The target is the ribosomal processing cysteine protease Prp from Eubacteriales.

Target sequence: MIKITIYRNADKQYVRLHCIGHAGFARAGEDIVCAGVSALVINTLNAMEKLTDETFEADTDQTSGLIDVRFQTPVRHDGKLLLDTLVLGLQDIQNQYGTDYSLLTFKEV

Starting minibinder sequence: HNRISPQQMYDLFVGLLEDMLSIRAEREREKAENGPTPRVLEDLEILEAMIAVQEVYVEDAKAALN

Co-folded model of the target and the binder:
């Protein structure tokens, strides 16, 4: 299972993305969906880096599957579109397959 | 760290590819031991598509390294 926490400020602007776990921690039968979730997250980060001017710190750990991204300023229009798209995809996967594969949580900071 | 580095992106893409390759190896072993069930064949087809795409991302990320 992969746990994704999306942090937003009081104005609903994205400020942090925290992700833990990867397909290697999944049970047999859940592993392909977990790999797909990881691909959505990692590909979104790549798009943010290549297509936007967002500045962020990123901590990663391959053993635990940690990806912890903290934006230096609240995410602006283009970055927001990318993250909104990620959220839609993650919500659709959770709705389709339940929380055994991925868990998306929102927190206000 | 003010941003994710080219090396961090490369490592993330490689790690994801390694996960997909490991899942494929497990399914190939299941096929060899228990036969080519519809579920196993469908899983392998999905994995081949995912791996093909991920290999492109790994190659692109590798090119961004100096």
């Amino acid at each position: 299972m992969i746990k994704i926490t999306i942090y937003r400020n009081a104005d609903k602007q994205y400020v942090r993305l925290h992700c833990i776990g990867h397909a290697g921690f999944a049970r047999a039968g859940e592993d392909i969906v977990c790999a797909g979730v990881s691909a959505l997250v990692i590909n979104t980060l790549n798009a943010m880096e290549k297509l936007t001017d967002e500045t962020f710190e990123a901590d990663t750990d391959q053993t635990s599957g940690l990806i912890d991204v903290r934006f230096q300023t609240p995410v602006r229009h283009d970055g927001k579109l990318l993250l909104d798209t990620l959220v839609l995809g993650l919500q659709d996967i959770q709705n389709q397959y339940g929380t055994d594969y991925s868990l998306l949580t929102f927190k206000e900071v | 760290h003010n941003r994710i580095s080219p090396q961090q992106m490369y490592d993330l893409f490689v790690g994801l590819l390694e996960d997909m390759l490991s899942i494929r190896a497990e399914r190939e072993r299941e096929k060899a031991e228990n036969g080519p069930t519809p579920r196993v064949l469908e899983d392998l087809e999905i994995l081949e598509a995912m791996i093909a795409v991920q290999e492109v991302y790994v190659e692109d990320a590798k090119a961004a390294l100096n």

All structures and binding outcomes described here come from computational prediction, and none has been measured.

The first candidate carries M20F in the binder's first helix, and predicted affinity is essentially unchanged. Binder Met20 only grazes target Ala35 and Ala39, whereas the phenylalanine ring rests against Ala35. Meanwhile, binder Asp19 loses its hydrogen bond to target His22, and binder Met50 loses contact with target Ala35. These losses may cancel any benefit from the ring, and the starting design remains the parent sequence.

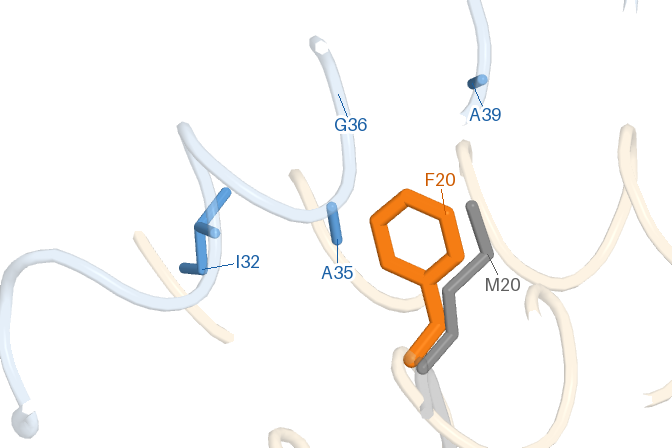
M20F is shown near target Ile32, Ala35, Gly36 and Ala39, with the old side chain in gray, the new one in orange and target residues in blue. Throughout, dashed lines are the polar contacts of just the one model drawn; the text follows the consensus of the predictions, so the two can differ.

H1M, at the binder's N-terminus, leaves predicted affinity about where it was. The histidine skims target Glu57, Ala58 and Asp59; the methionine instead lies against target Thr55, and binder Arg3 gains a hydrogen bond to the backbone of target Thr52. A chain end is often mobile, which may make these contacts worth little. The change is not kept.

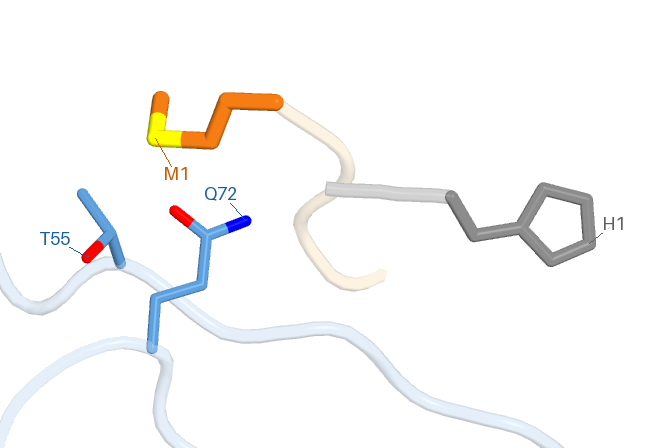
H1M is shown with target Thr55 and Gln72, the old binder laid onto the new pose.

With Q8D in the first helix, predicted affinity again holds steady. Binder Gln8 makes marginal contact with target Ala58 and Thr60. The candidate is modelled in a different pose, where the aspartate is just within reach of target Ile32 and Tyr97. Because the binder has moved, the comparison says little about local chemistry. The parent sequence stays the same.

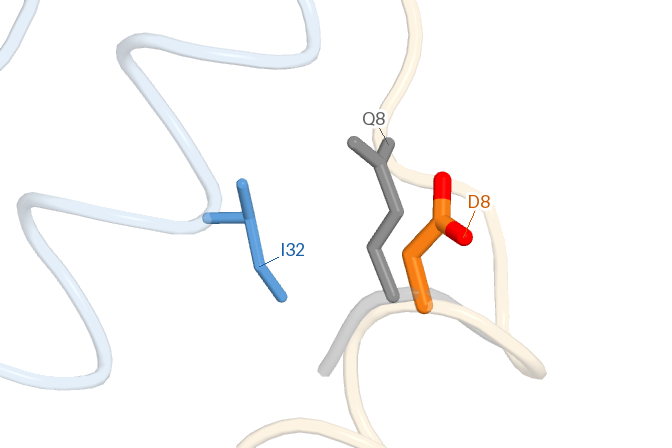
Q8D is shown near target Ile32, with the old binder overlaid on the new pose.

Predicted affinity decreases with R27F. Binder Arg27, further along the first helix, forms a salt bridge with target Asp31. With phenylalanine there, the binder cannot be placed reliably, so its contacts are uncertain. A plausible cause is that an uncharged ring cannot pair with the carboxylate. Arg27 is retained.

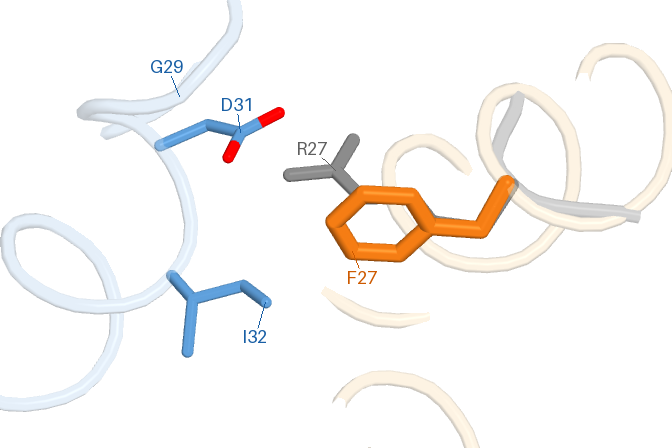
R27F is shown near target Gly29, Asp31 and Ile32, with the variant laid onto the earlier design's pose.

F13R, in the middle of the first helix, produces a large increase in predicted affinity. Binder Phe13 lies against target Ile42 and Asn46, and the arginine keeps only the Ile42 contact. New contacts join binder Arg3 to target Phe56, binder Met9 to target Ile42 and binder Asp19 to target Ala23, while binder Tyr57 leaves target Asn43. Arginine's aliphatic stem can cover Ile42, and its charged tip may suit the nearby asparagines and solvent better than a ring does, although it forms no identified hydrogen bond or salt bridge. This candidate becomes the parent sequence.

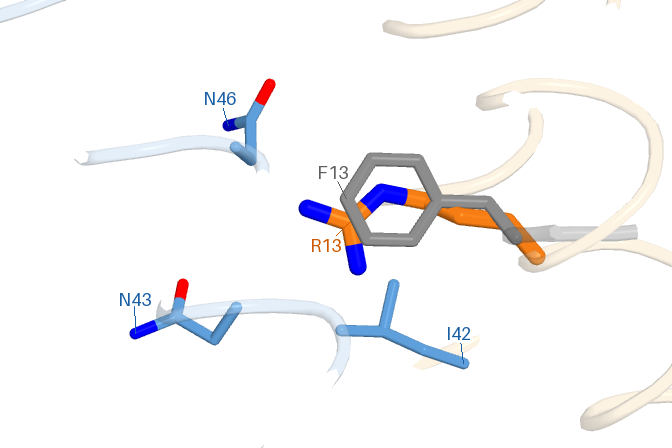
F13R is shown beside target Ile42, Asn43 and Asn46.

N2S, in the binder's N-terminal loop, has no appreciable effect on predicted affinity. Both asparagine and serine contact target Glu57, and the serine adds a backbone-to-backbone hydrogen bond with Phe56 in the same target strand. That bond brings no evident benefit, and the parent sequence keeps Asn2.

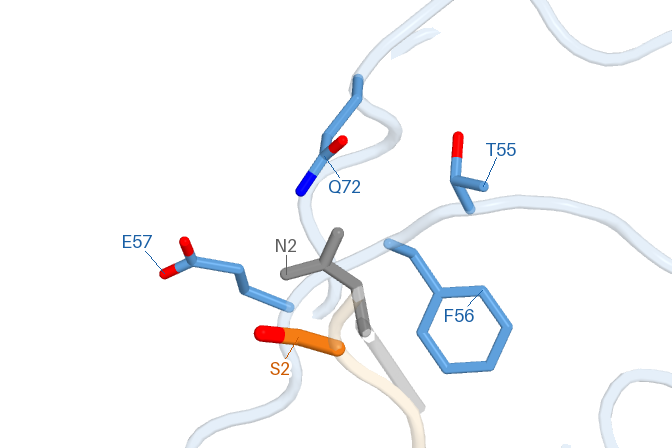
N2S is shown with target Thr55, Phe56, Glu57 and Gln72.

The candidate bearing L16I shows a steep decrease in predicted affinity. Binder Leu16, in the first helix, sits against Ala35, Ser38, Ala39 and Ile42 of a target helix; isoleucine keeps all but Ala35. Elsewhere, binder Ile4 trades target Glu49 for Leu45 and Ala58, binder Met9 leaves target Leu45, and binder Ile23 reaches target Ile32. Since the two side chains are isomers, shape is the likely cause: isoleucine branches next to the backbone and may fill this site less well. Leu16 stays.

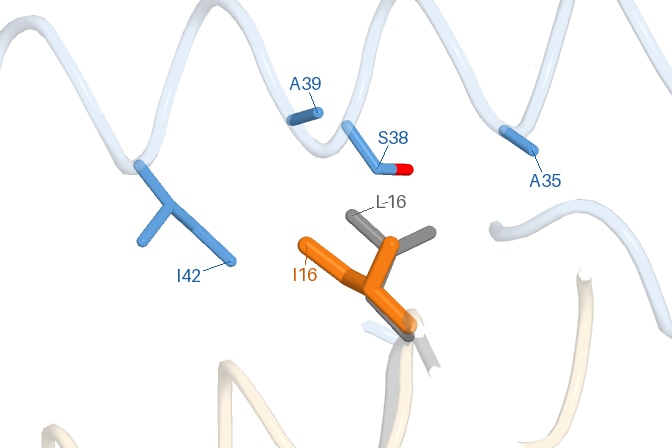
L16I is shown against target Ala35, Ser38, Ala39 and Ile42.

R13Q decreases predicted affinity. The glutamine contacts target Ile42, as binder Arg13 does. Binder Ile4 shifts from target Glu49 to Leu45 and Ala58, binder Ile23 gains target Ile32, and binder Met20 loses target Ala35. Glutamine is polar but shorter and uncharged, which suggests that arginine's reach or charge matters. The change is discarded.

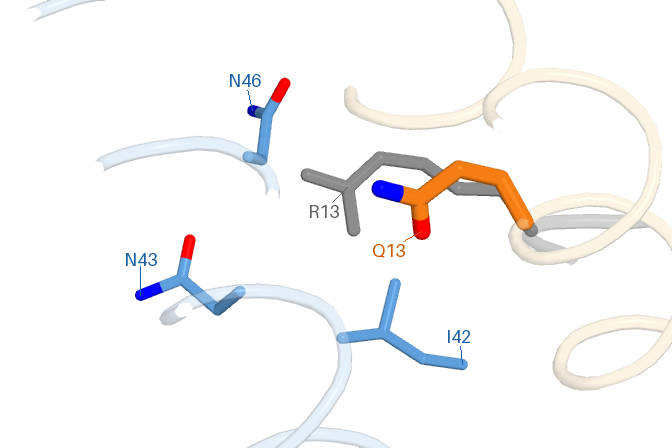
R13Q is shown near target Ile42, Asn43 and Asn46.

Predicted affinity decreases sharply with R13V. The valine only brushes target Ile42, which binder Arg13 contacts fully. Binder Met9 also loses Ile42, and binder Met20 and Met50 lose target Ala35 and Ile32, respectively. Binder Ile4, Ile23 and Tyr57 gain contacts with target Ala58, Ile32 and Asn43, in that order. Valine is probably too short to cover Ile42, and it has no polar tip. The parent sequence keeps arginine.

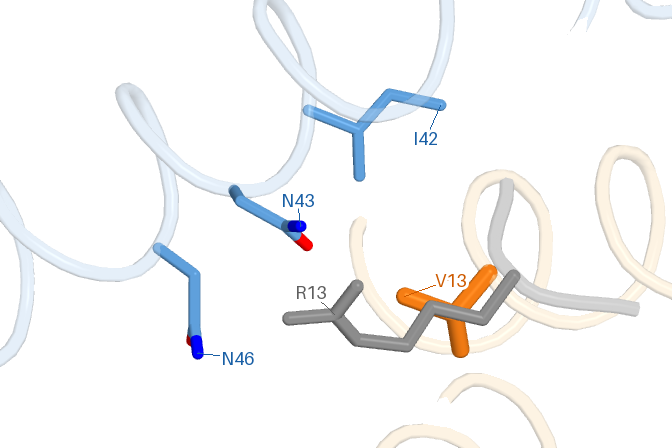
R13V is shown with target Ile42, Asn43 and Asn46.

I4R, in the N-terminal loop, causes a large decrease in predicted affinity. Binder Ile4 nestles against target Phe56 and Glu49, whereas the arginine candidate yields no dependable binding geometry. Although Glu49 offers an opposite charge, the result suggests that a compact hydrophobic group beside Phe56 helps anchor the loop. Ile4 is retained.

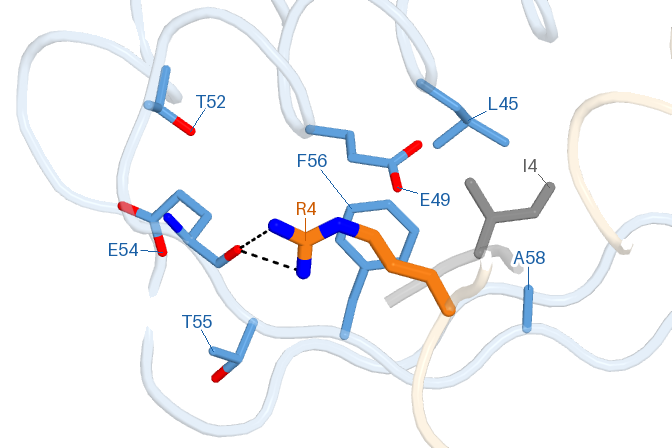
I4R is shown among target residues including Leu45, Glu49, Phe56 and Ala58.

For L47A, in the binder's second helix, predicted affinity is little changed. Binder Leu47 touches target Ile32, but the alanine makes no consistent contact with the target. Binder Met50 also leaves Ile32, and binder Met20 leaves target Ala35. Binder Ile23 moves into contact with Ile32 and may compensate. Leu47 appears dispensable, but the change is not adopted.

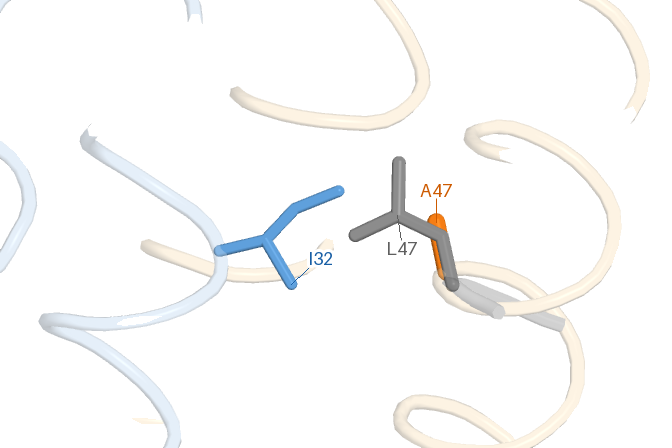
L47A is shown near target Ile32.

E26D neither increases nor decreases predicted affinity to any clear extent. Binder Glu26, in the first helix, places its negative charge near target Asp31. The shorter aspartate has no persistent target contact, and binder Ile4 gains a backbone hydrogen bond to target Glu49. Any repulsion from Glu26 therefore seems minor, and the parent sequence is unaltered.

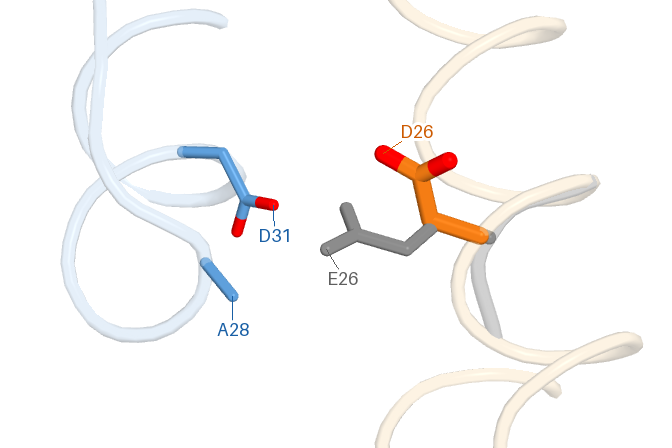
E26D is shown with target Ala28 and Asp31.

With R13L, predicted affinity decreases markedly. The leucine maintains the contact of binder Arg13 with target Ile42, but binder Met9 loses Ile42, and binder Arg3 no longer lies against target Glu49 and Phe56. Binder Ile4 gains a backbone hydrogen bond with target Phe56 and contact with Ala58, and binder Tyr57 returns to target Asn43. Touching Ile42 is evidently insufficient. Phenylalanine, valine and leucine all fall far short of arginine, and glutamine less so, suggesting a preference for a long side chain with a polar end. Arg13 stays.

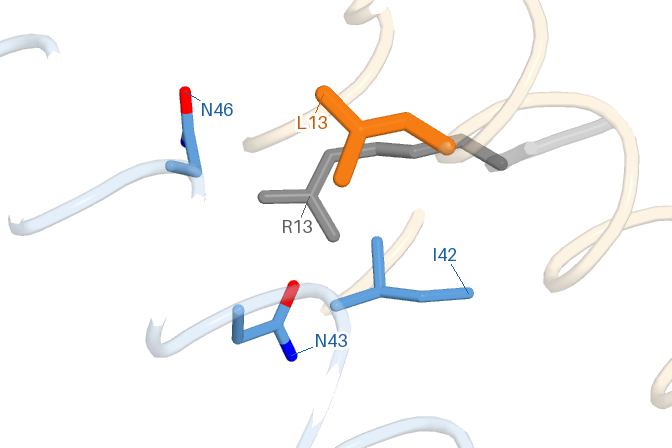
R13L is shown beside target Ile42, Asn43 and Asn46.

D19E, in the first helix, gives much the same predicted affinity as the parent sequence. Binder Asp19 hydrogen-bonds to target His22 and contacts Ala23. The longer glutamate leans on His22 without the hydrogen bond or the Ala23 contact. This target loop seems to accept either acid, and Asp19 is kept.

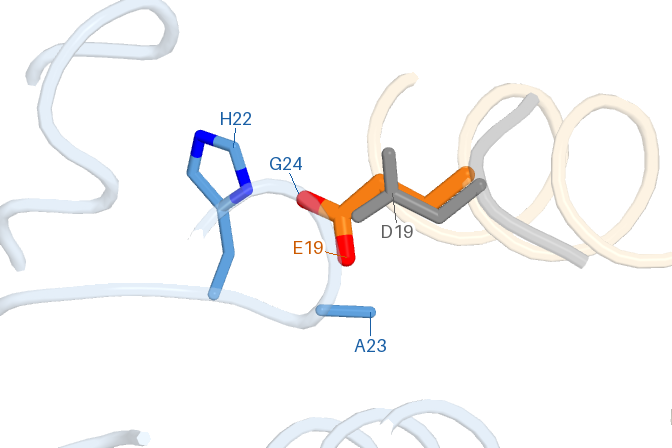
D19E is shown with target His22, Ala23 and Gly24.

R3G, in the N-terminal loop, increases predicted affinity. Binder Arg3 lies against target Glu49 and Phe56 and forms a salt bridge with Glu49. Glycine gives these up and makes a backbone-to-backbone hydrogen bond with Phe56, while binder Ile4 gains a backbone hydrogen bond to Glu49. Glycine's flexibility may let the loop settle against the target strand, though similar bonds appear in other candidates without benefit and cannot alone explain the gain. The new parent sequence carries both F13R and R3G.

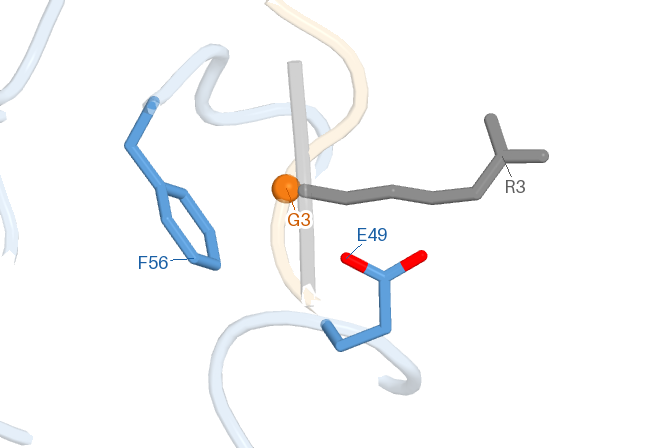
R3G is shown next to target Glu49 and Phe56.

When N2S is introduced into this parent sequence, predicted affinity scarcely moves. Binder Asn2 now has only glancing contact with target Phe56, whereas serine rests on target Thr55 and hydrogen-bonds to the Phe56 backbone. Added contacts at this position again seem to count for little, and the change is not carried forward.

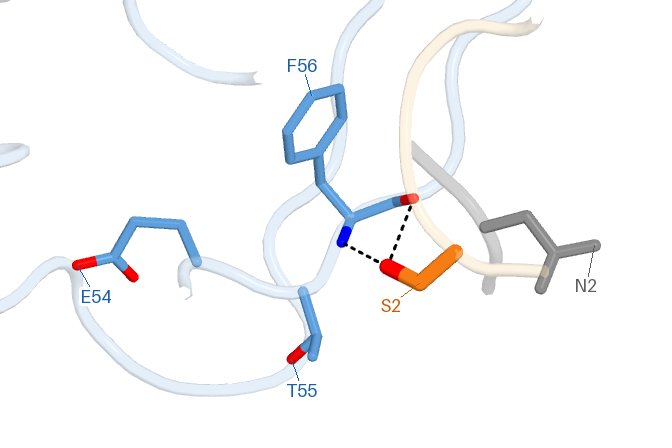
N2S is shown with target Glu54, Thr55 and Phe56.

D19E in the Gly3 background leaves predicted affinity roughly level. Binder Asp19 contacts target His22 and Ala23 and hydrogen-bonds to His22; glutamate keeps only the nonbonded contact with His22. Binder Ile4 additionally reaches target Leu45. The hydrogen bond again appears inessential, and the parent sequence stands.

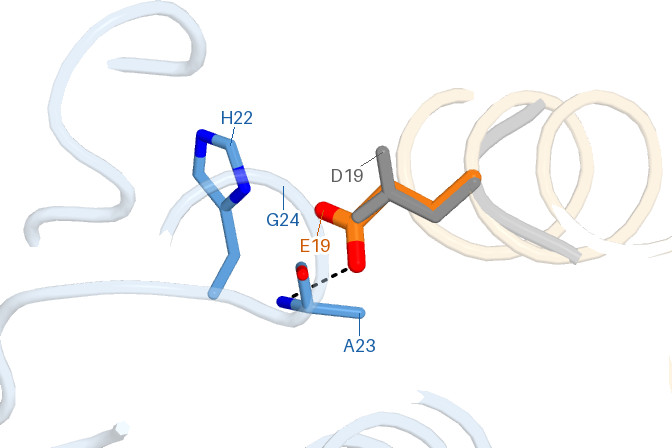
D19E is shown near target His22, Ala23 and Gly24.

A large decrease in predicted affinity follows I23R in the first helix. Binder Ile23 lies against target Asp31. Arginine keeps that contact, adds a salt bridge to Asp31 and hydrogen-bonds to the backbone of target Ala23. Binder Ile46 reaches target Ile32, and binder Glu26 is no longer close to target Asp31. However, binder Asp19 loses its His22 hydrogen bond and its Ala23 contact on the target. D19E tolerates similar losses, so the contacts do not readily explain the result; confining a long, charged side chain here may cost more than its bonds return. Ile23 is retained.

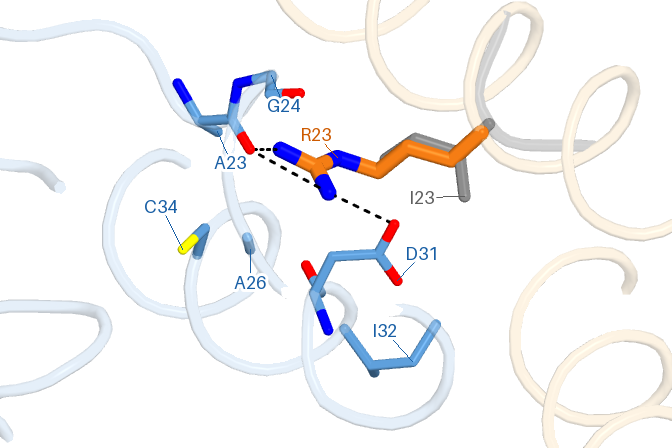
I23R is shown among target residues including Ala23, Gly24, Asp31 and Ile32.

The best design overall carries R3G and F13R. Its predicted affinity is far higher than that of the starting design, and its interface is modelled with confidence.

Final sequence: HNGISPQQMYDLRVGLLEDMLSIRAEREREKAENGPTPRVLEDLEILEAMIAVQEVYVEDAKAALN

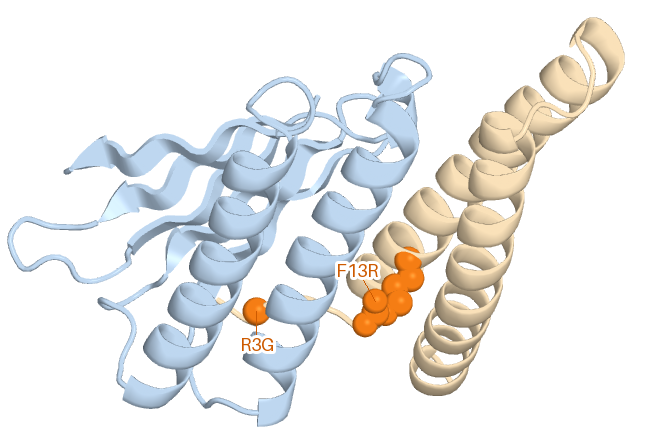
The whole final complex is shown with the target in pale blue, the binder in pale orange and the side chains that differ from the start as orange spheres.

The predictions favor a binder whose first helix fits closely along the target surface from Ala35 to Ile42. Binder position 16 calls for leucine, and even isoleucine is a poor substitute. Position 13, beside target Ile42, does best with long, charged arginine, less well with glutamine and poorly with the hydrophobic residues tried. Binder Met9 and Leu12 also cover target Ile42, although their requirements are untested. Near target Asp31, the predictions favor arginine over phenylalanine at binder position 27, but isoleucine over arginine at position 23.

In the binder's N-terminal loop, they favor glycine at position 3, whose backbone pairs with target Phe56, and hydrophobic isoleucine at position 4. Binder positions 1, 2, 19, 20, 26 and 47 tolerate the changes tried, as does position 8, though with an altered pose. The changes to avoid are those that reshape binder Leu16, remove the charge of Arg13 or Arg27, or put arginine in place of Ile4 or Ile23. An added salt bridge or hydrogen bond does not by itself mean higher predicted affinity for this target.